# Side-chain substitutions in a minibinder against UPF0235 protein CMI59_09585

The target was UPF0235 protein CMI59_09585 from Parvibaculum.

Target sequence: MRPPLPGDLPVRRAPDGVLVALKVTPKSGANRIEGLVGDGDGTRLRLRVTAAPEKGKANEAVMKLVAKAWGLPKSSLSIASGETAPLKMLLVRGDSAVLEEDIAAYIRGLS

Starting binder sequence: SKNFRKYMLEFLFGLVELKGMIKDEKDKKVMKEYIKLMEKNRKDVEKVKELFKEFVKLFKDKKVQKKVEELFKKLMGQ

Predicted starting complex, target first:
């Protein structure tokens, strides 16, 4: 089993920031950013949240967790797709080159 | 088939980025539904092809339609 290459990170520049592809597991035992997972259709960043999936609770927990972990204002984060699904796209607004580099460095440090 | 799986996430990124640039509310709604269905069916190449054919012609803005076609070509290795 081969780990993802650095160029396969689930991060993509966008005009107003970056998109990050997530796989979110709700109703978990902890709020954690765990690492990279693949399921045959690309690499995603695995998050676990204790919050239930209903009524946007998991999405709120995801944004709180990421904002704290990355030192970003929560207001700079939004769920760009997958609002009701475990496979989500997170938009992080800001300088796209700076954000891409910082998020990539964070992800590489998880292993 | 390997191109399909390999490039599916890149395709989805492209659609989400494109959705953020759509100004027409009808086209935005079409794109939102398209992304949802592509994510749901992301491992089924025949369904993905069916959804492309169904949705590409629903976009009112030809610029959006052309960009979706370009992304789809990359997904299929064409």
């Amino acid at each position: 089993m081969r780990p993802p290459l650095p160029g396969d990170l689930p991060v993509r520049r966008a005009p107003d920031g970056v998109l990050v592809a997530l796989k979110v597991t709700p109703k978990s035992g902890a709020n954690r950013i765990e690492g990279l997972v693949g399921d045959g259709d690309g690499t995603r960043l695995r998050l676990r949240v204790t919050a239930a999936p209903e009524k946007g609770k998991a999405n709120e927990a995801v944004m709180k967790l990421v904002a704290k972990a990355w030192g970003l204002p929560k207001s700079s984060l939004s769920i760009a797709s997958g609002e009701t699904a475990p496979l989500k796209m997170l938009l992080v607004r800001g300088d796209s080159a700076v954000l891409e580099e910082d998020i990539a460095a964070y992800i590489r440090g998880l292993s | 088939s390997k191109n399909f799986r390999k490039y599916m996430l890149e395709f989805l990124f492209g659609l989400v980025e494109l959705k953020g640039m759509i100004k027409d509310e009808k086209d935005k709604k079409v794109m939102k539904e398209y992304i949802k269905l592509m994510e749901k069916n992301r491992k089924d190449v025949e369904k993905v092809k069916e959804l492309f054919k169904e949705f590409v012609k629903l976009f009112k803005d030809k610029k959006v339609q052309k960009k979706v076609e370009e992304l789809f070509k990359k997904l299929m290795g064409q």

All structures were predicted, and every binding outcome was computed from their interfaces rather than measured.

## Helix 1, helix 4 and the loop after helix 2

The first mutant combined L9->I, L12->N and K43->F. In binder helix 1, L9 had rested against target A21 and G42, and L12 had grazed target R44 and M89. Binder K43, in a loop, had lightly touched target D39 and D41. Binding was expected to be far weaker than that of the starting design, which remained the working design.

I9 lay against target D41, G42 and R44, N12 only brushed target M89, and F43 met target G40 and D41. Binder F13 also lost contact with target V11. Poorer nonpolar packing or the loss of a positive charge near the aspartates could have contributed, but no substitution was tested alone.

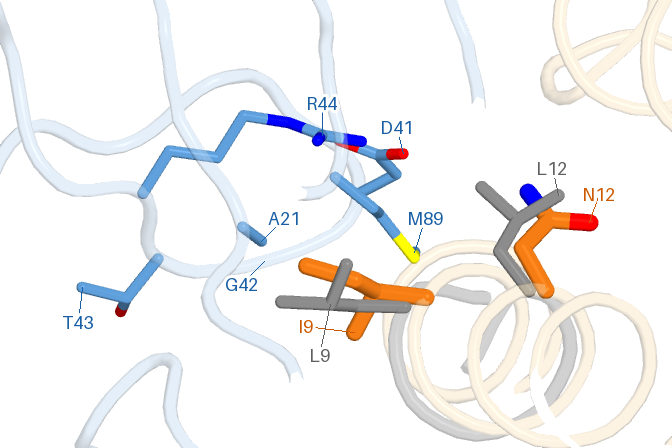
L9->I and L12->N near target A21, G42, R44 and M89, with old side chains in gray, new ones in orange and target residues in blue. Each close-up shows one of several predicted models, with close polar atoms joined by dashes; the discussion ignores those that don't recur across predictions.

G77->V replaced a helix 4 glycine that had no steady contact with the target. Predicted affinity was higher than the working design's, and the substitution was kept. V77 made no steady contact either, while binder F13 lost target V11 and binder R42 lost its packing against target D41. The contacts did not explain the gain, although replacing a flexible glycine may have steadied the helix.

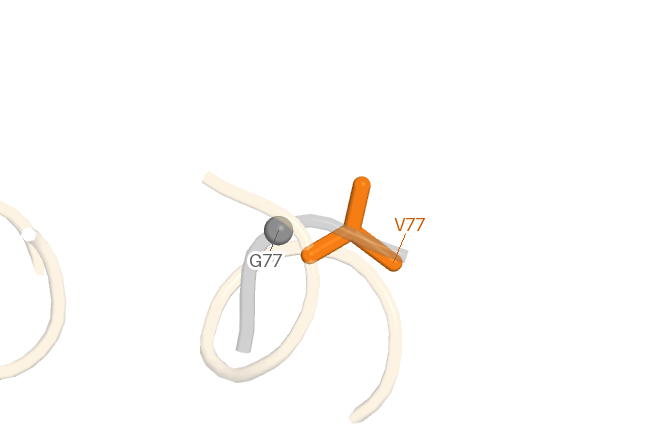
G77->V, with no target residue close enough to be drawn.

R5->K altered a helix 1 arginine that had skimmed target G40, D41 and G42. Under this substitution, modelled binding was worse, and R5 was retained. Lysine kept the positive charge and the same faint contacts, so the cause was unclear.

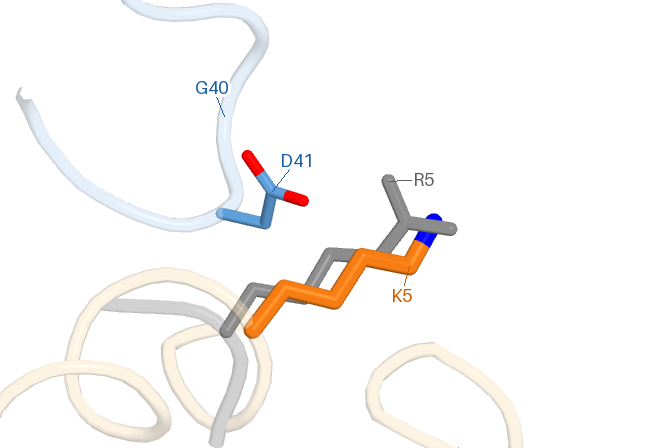
R5->K beside target G40 and D41.

G20->Q added a side chain at a helix 1 position with no steady target contact. The prediction left the binder about as potent as the working design, and the change was not adopted. Q20 just reached target A80 and L91, while binder L9 lost target A21. The site apparently had room for glutamine but offered it little to grip.

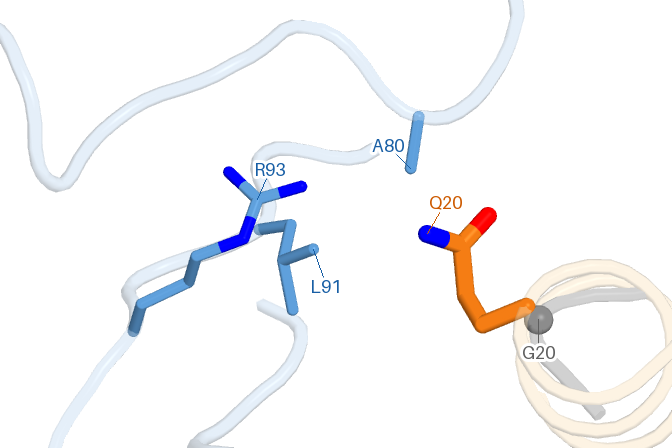
G20->Q near target A80, L91 and R93.

K43->R exchanged the loop lysine, which by then formed a salt bridge with target D41. The mutant was predicted to bind about as tightly as the working design, so K43 stayed. R43 preserved the bridge and added a hydrogen bond to the backbone of target D39. Binder R42 regained packing against target D41, and binder L9 lost target T43. Either basic residue seemed to suit this acidic loop.

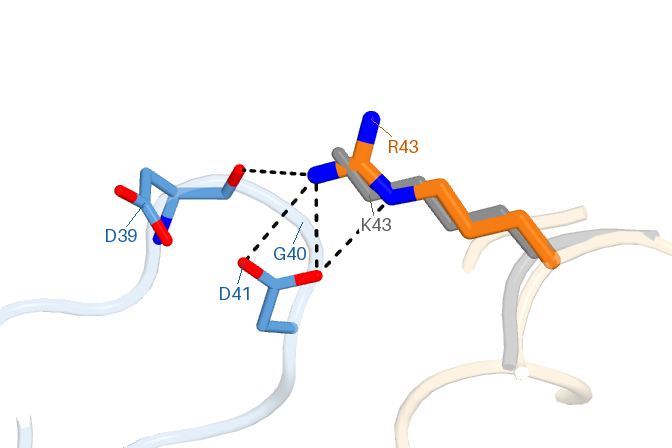
K43->R beside target D39, G40 and D41.

## Glutamates on helices 2 and 1

E39->D shortened a helix 2 glutamate that had formed a salt bridge with target R44 and packed against target L87. Binding was expected to be much weaker than the working design's, and the mutant was dropped. D39 kept the bridge but no longer reached L87, and binder L9 lost target T43. Charge alone was apparently insufficient: glutamate's extra methylene may have supplied both reach and packing, and glutamate also favors helices more than aspartate does.

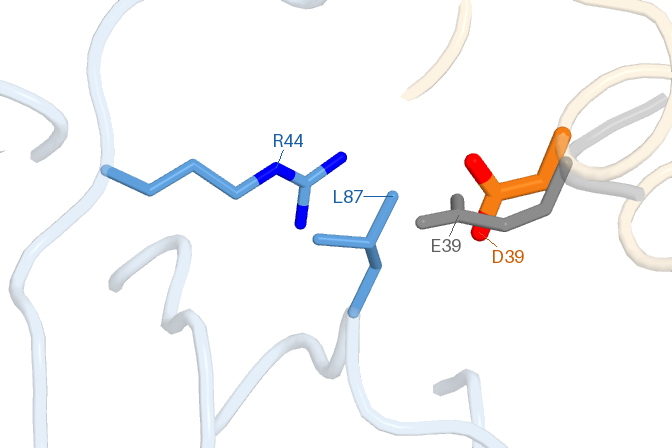
E39->D with target R44 and L87.

E17->V replaced a helix 1 glutamate that had leaned on target P15. Predicted affinity was far lower, and E17 was retained. The mutant could not be placed on the target with confidence, so no new contacts could be assigned. Valine branches close to the backbone, which may have crowded the target or strained this part of the helix.

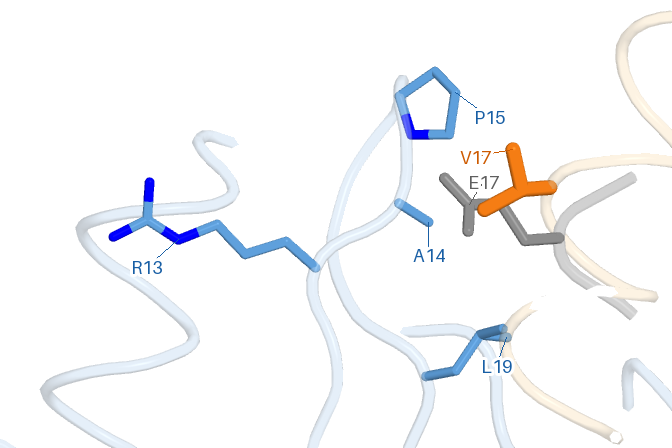
E17->V laid onto the earlier design's pose, near target A14, P15 and L19.

## The binder's ends and the face of helix 1

One mutant carried K6->E, L12->M and L75->Y. Neither K6 in helix 1 nor L75 in helix 4 had steadily touched the target, and L12 had only grazed target R44 and M89. With these substitutions, modelled binding was better, and all three entered the working design.

E6 packed against target L5 and G42 and hydrogen-bonded to target T43, including its backbone. M12 brushed target M89, and Y75 met target P3. Binder Y7 gained contacts with target R2 and P3, including a hydrogen bond to the P3 backbone, while binder L9 lost target A21. The new grip on the target's loop and N-terminal segment plausibly helped, but this mutant could not apportion the credit.

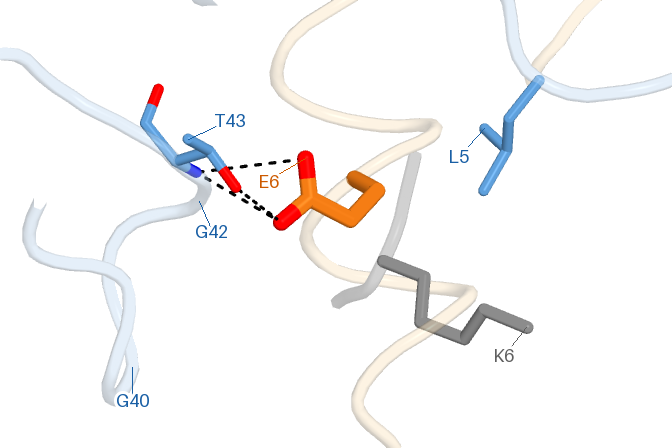
K6->E with target L5, G40, G42 and T43.

E17->W put a large aromatic residue where glutamate now touched target A14 and P15. The binder was predicted to be less potent than the working design, and the substitution was discarded. W17 contacted the same residues, and binder Y7 lost its packing against target P3. As with valine, extra nonpolar bulk brought no benefit, suggesting limited room beside this target loop.

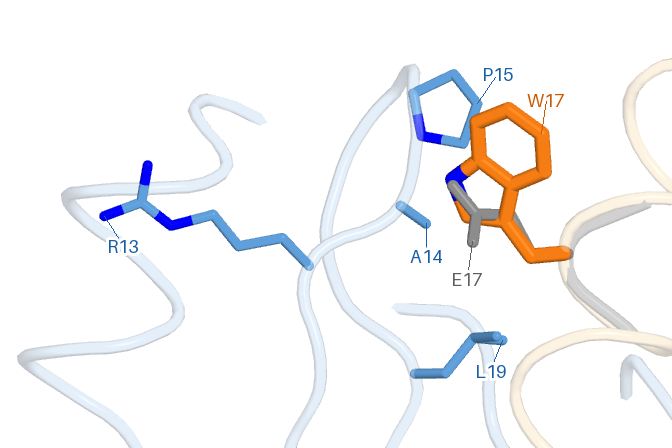
E17->W near target A14, P15 and L19.

E6->K restored the original lysine, replacing the glutamate that packed against target L5 and G42 and hydrogen-bonded to target T43. The mutant was predicted to bind less tightly, so E6 stayed. K6 still touched L5 and formed a salt bridge with target D8, but the G42 and T43 contacts vanished. Binder R5 gained contacts with target G40 and D41, while binder K43 lost G40. This single reversal supported a contribution from E6, probably because a carboxylate can accept hydrogen bonds from T43 and a lysine side chain cannot.

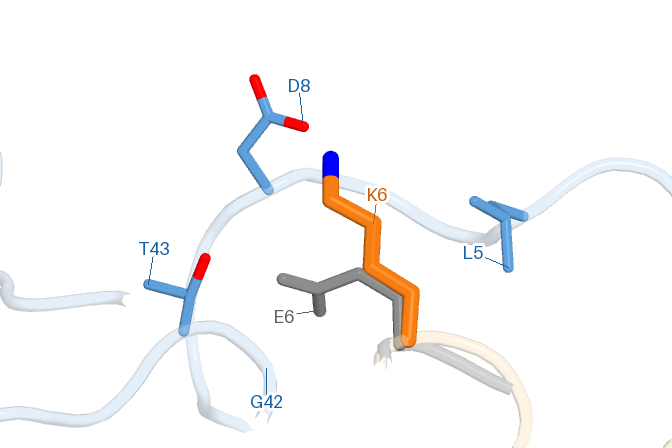
E6->K among target L5, D8, G42 and T43.

N3->Q lengthened a residue in the binder's N-terminal loop that had lightly touched target R2 and L5. Binding was expected to be on par with the working design's, which was left unchanged. Q3 brushed only R2, consistent with a peripheral position where the two amides were interchangeable.

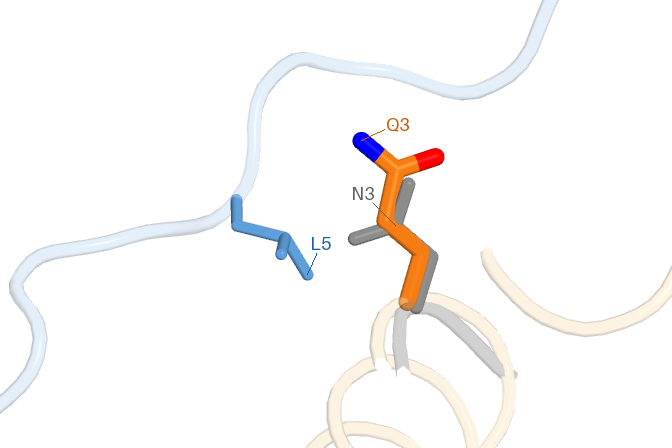
N3->Q near target L5.

F4->Y, E6->K and M76->F were made together. Binder F4 in helix 1 and M76 in helix 4 had each grazed target R2, while E6 had engaged target L5, G42 and T43. Predicted affinity was lower than the working design's, and none was kept.

Y4 and F76 had no steady target contact, and K6 only skimmed L5. Binder L9 regained target A21, but binder Y7, E17 and K43 lost target R2, A14 and G40, respectively. The result agreed with that of E6->K alone, leaving the effects of the other two substitutions unresolved.

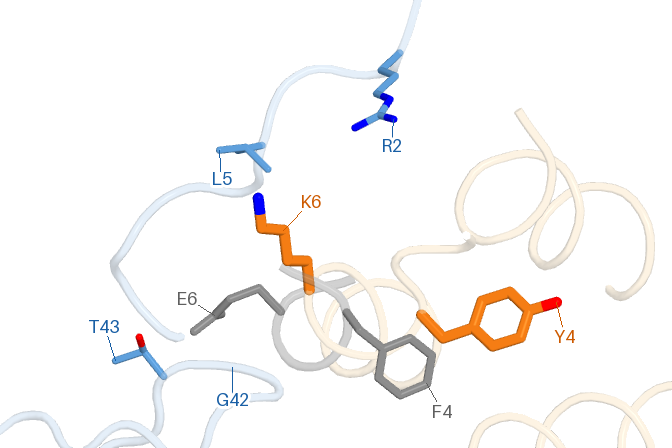
E6->K and F4->Y near target R2, L5, G42 and T43.

## Charged residues around the interface

R5->V removed the charge from a helix 1 residue that now rested on target G40. Modelled binding was essentially unaffected, and R5 remained. V5 also packed against G40, while binder Y7 lost its packing against target P3. A positive charge thus seemed unnecessary here, and the earlier decline with lysine, in a different background, remained unexplained.

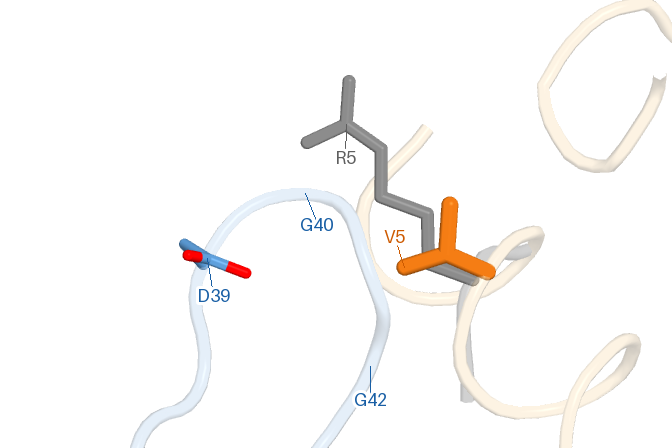
R5->V beside target D39, G40 and G42.

E10->Q neutralized a helix 1 glutamate that had touched target P6 and formed a salt bridge with target R12. The prediction made the binder less potent than the working design, so E10 was kept. Q10 retained the P6 contact, but a hydrogen bond involving backbone replaced its bridge to R12. Binder E17 paired with R12 instead, and binder L9 lost target T43. Because glutamine is nearly the same shape as glutamate, the lost charge was the likely cause.

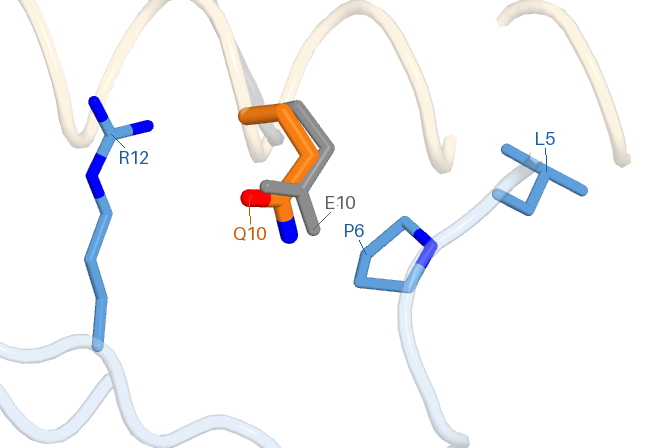
E10->Q with target L5, P6 and R12.

K74->L replaced a helix 4 lysine that had lain against target P3. The mutant was predicted to bind just as tightly and was not carried forward. L74 met target R2 instead, while binder E6 lost target L5, binder E10 lost target P6, and binder Y7 lost its hydrogen bond to target P3. Contacts with the target's N-terminal segment could apparently rearrange at little cost.

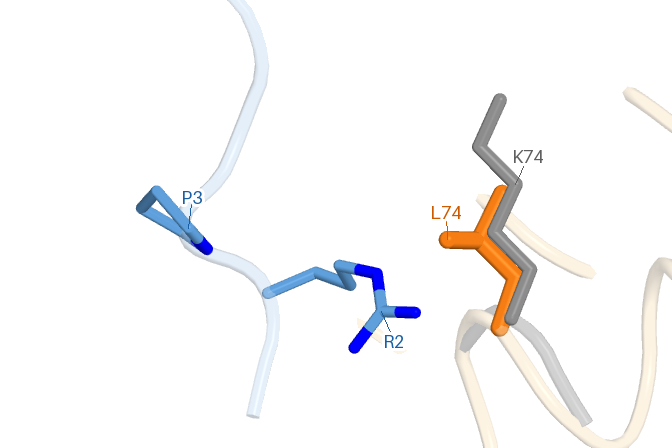
K74->L near target R2 and P3.

Another mutant combined E6->V, E39->K and K43->E. Binder E6 had hydrogen-bonded to target T43 and touched target L5 and G42. Binder E39 had bridged to target R44 and touched target L87, and binder K43 had bridged to target D41 and touched target G40. Binding was expected to be far weaker, and the working design stood.

No reliable bound arrangement emerged. In the earlier geometry, valine would have forfeited the side-chain hydrogen bonds, and both charge reversals would have placed like charges together. Their individual costs could not be separated.

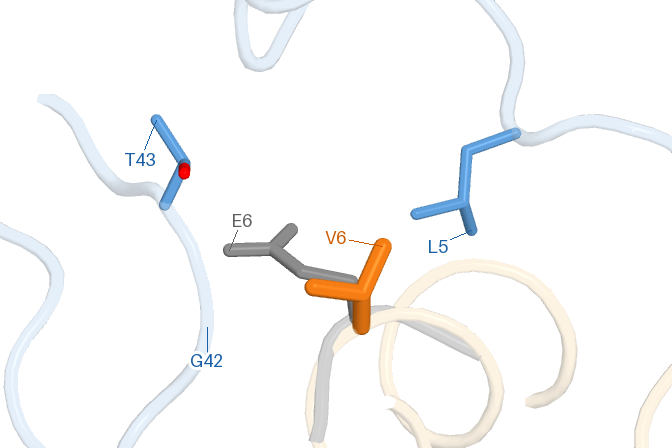
E6->V laid onto the earlier design's pose, with target L5, G42 and T43.

R42->Y changed a binder loop arginine that had formed a salt bridge with target D41 and packed against target L87. Predicted affinity was similar to the working design's, and R42 was retained. Y42 lay against target G40, D41 and L87. Binder M8 and L9 gained contacts with D41, including a hydrogen bond between the L9 and D41 backbones, and L9 regained target A21. Binder R5 lost G40, and binder E6 lost target G42 and its bond to the target T43 backbone. The new contacts may have offset these losses and the missing bridge.

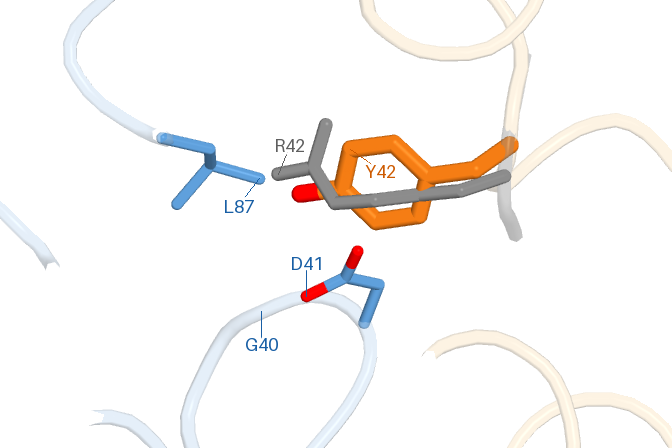
R42->Y with target G40, D41 and L87.

E17->A trimmed the helix 1 glutamate that packed against target A14 and P15. Under this substitution, modelled binding was better, and the mutant became the working design. A17 only lightly touched target A14, P15 and L19, so added contact did not explain the gain. Taken with the valine and tryptophan results, this suggested that a small, helix-favoring residue let the helix settle against the target loop.

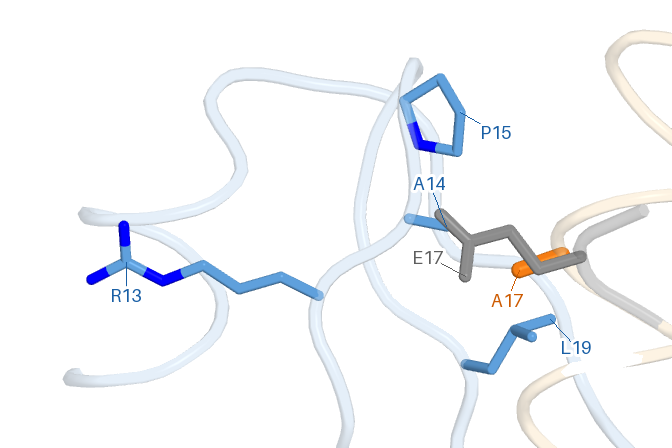
E17->A near target A14, P15 and L19.

## The resulting interface

The best design carried K6->E, L12->M, E17->A, L75->Y and G77->V. Its interface was modelled with confidence, and it was predicted to bind far better than the starting design.

Final binder sequence: SKNFREYMLEFMFGLVALKGMIKDEKDKKVMKEYIKLMEKNRKDVEKVKELFKEFVKLFKDKKVQKKVEELFKKYMVQ

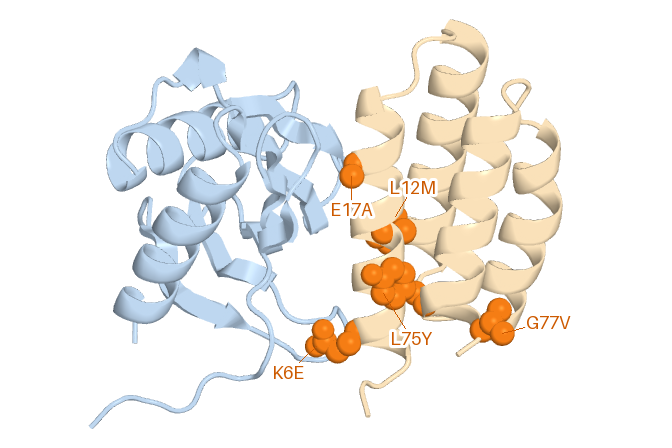
The whole final complex, with the target in pale blue, the binder in pale orange and side chains that differ from the start as orange spheres.

The predictions favored a binder whose first helix laid nonpolar side chains across the target's strands. Binder F13 covered target P10, R12, L19, A21 and M89, and binder V16 covered target L19, A80 and M89. Nearby, binder L9 rested on target G42 and T43, binder M21 touched target P15, and binder K19 hydrogen-bonded to the target A80 backbone. None of these positions was varied alone, so their importance was inferred from the structures.

Around this core, the predictions favored glutamate at binder position 6 for hydrogen bonds to target T43, glutamate at 10 to pair with target R12, and alanine at 17. Glutamate was strongly preferred to aspartate at binder position 39, although it was not among the final model's main contacts. Facing target D41, binder position 43 accepted lysine or arginine, and 42 accepted arginine or tyrosine. Away from the interface, valine was preferred to glycine at binder position 77.

The changes to avoid, as predicted, were lysine at binder positions 5 or 6, neutralizing E10, shortening E39, and placing valine or tryptophan at 17. Reversing the charges that faced target R44 and D41 also appeared risky, though it was tested only in combination.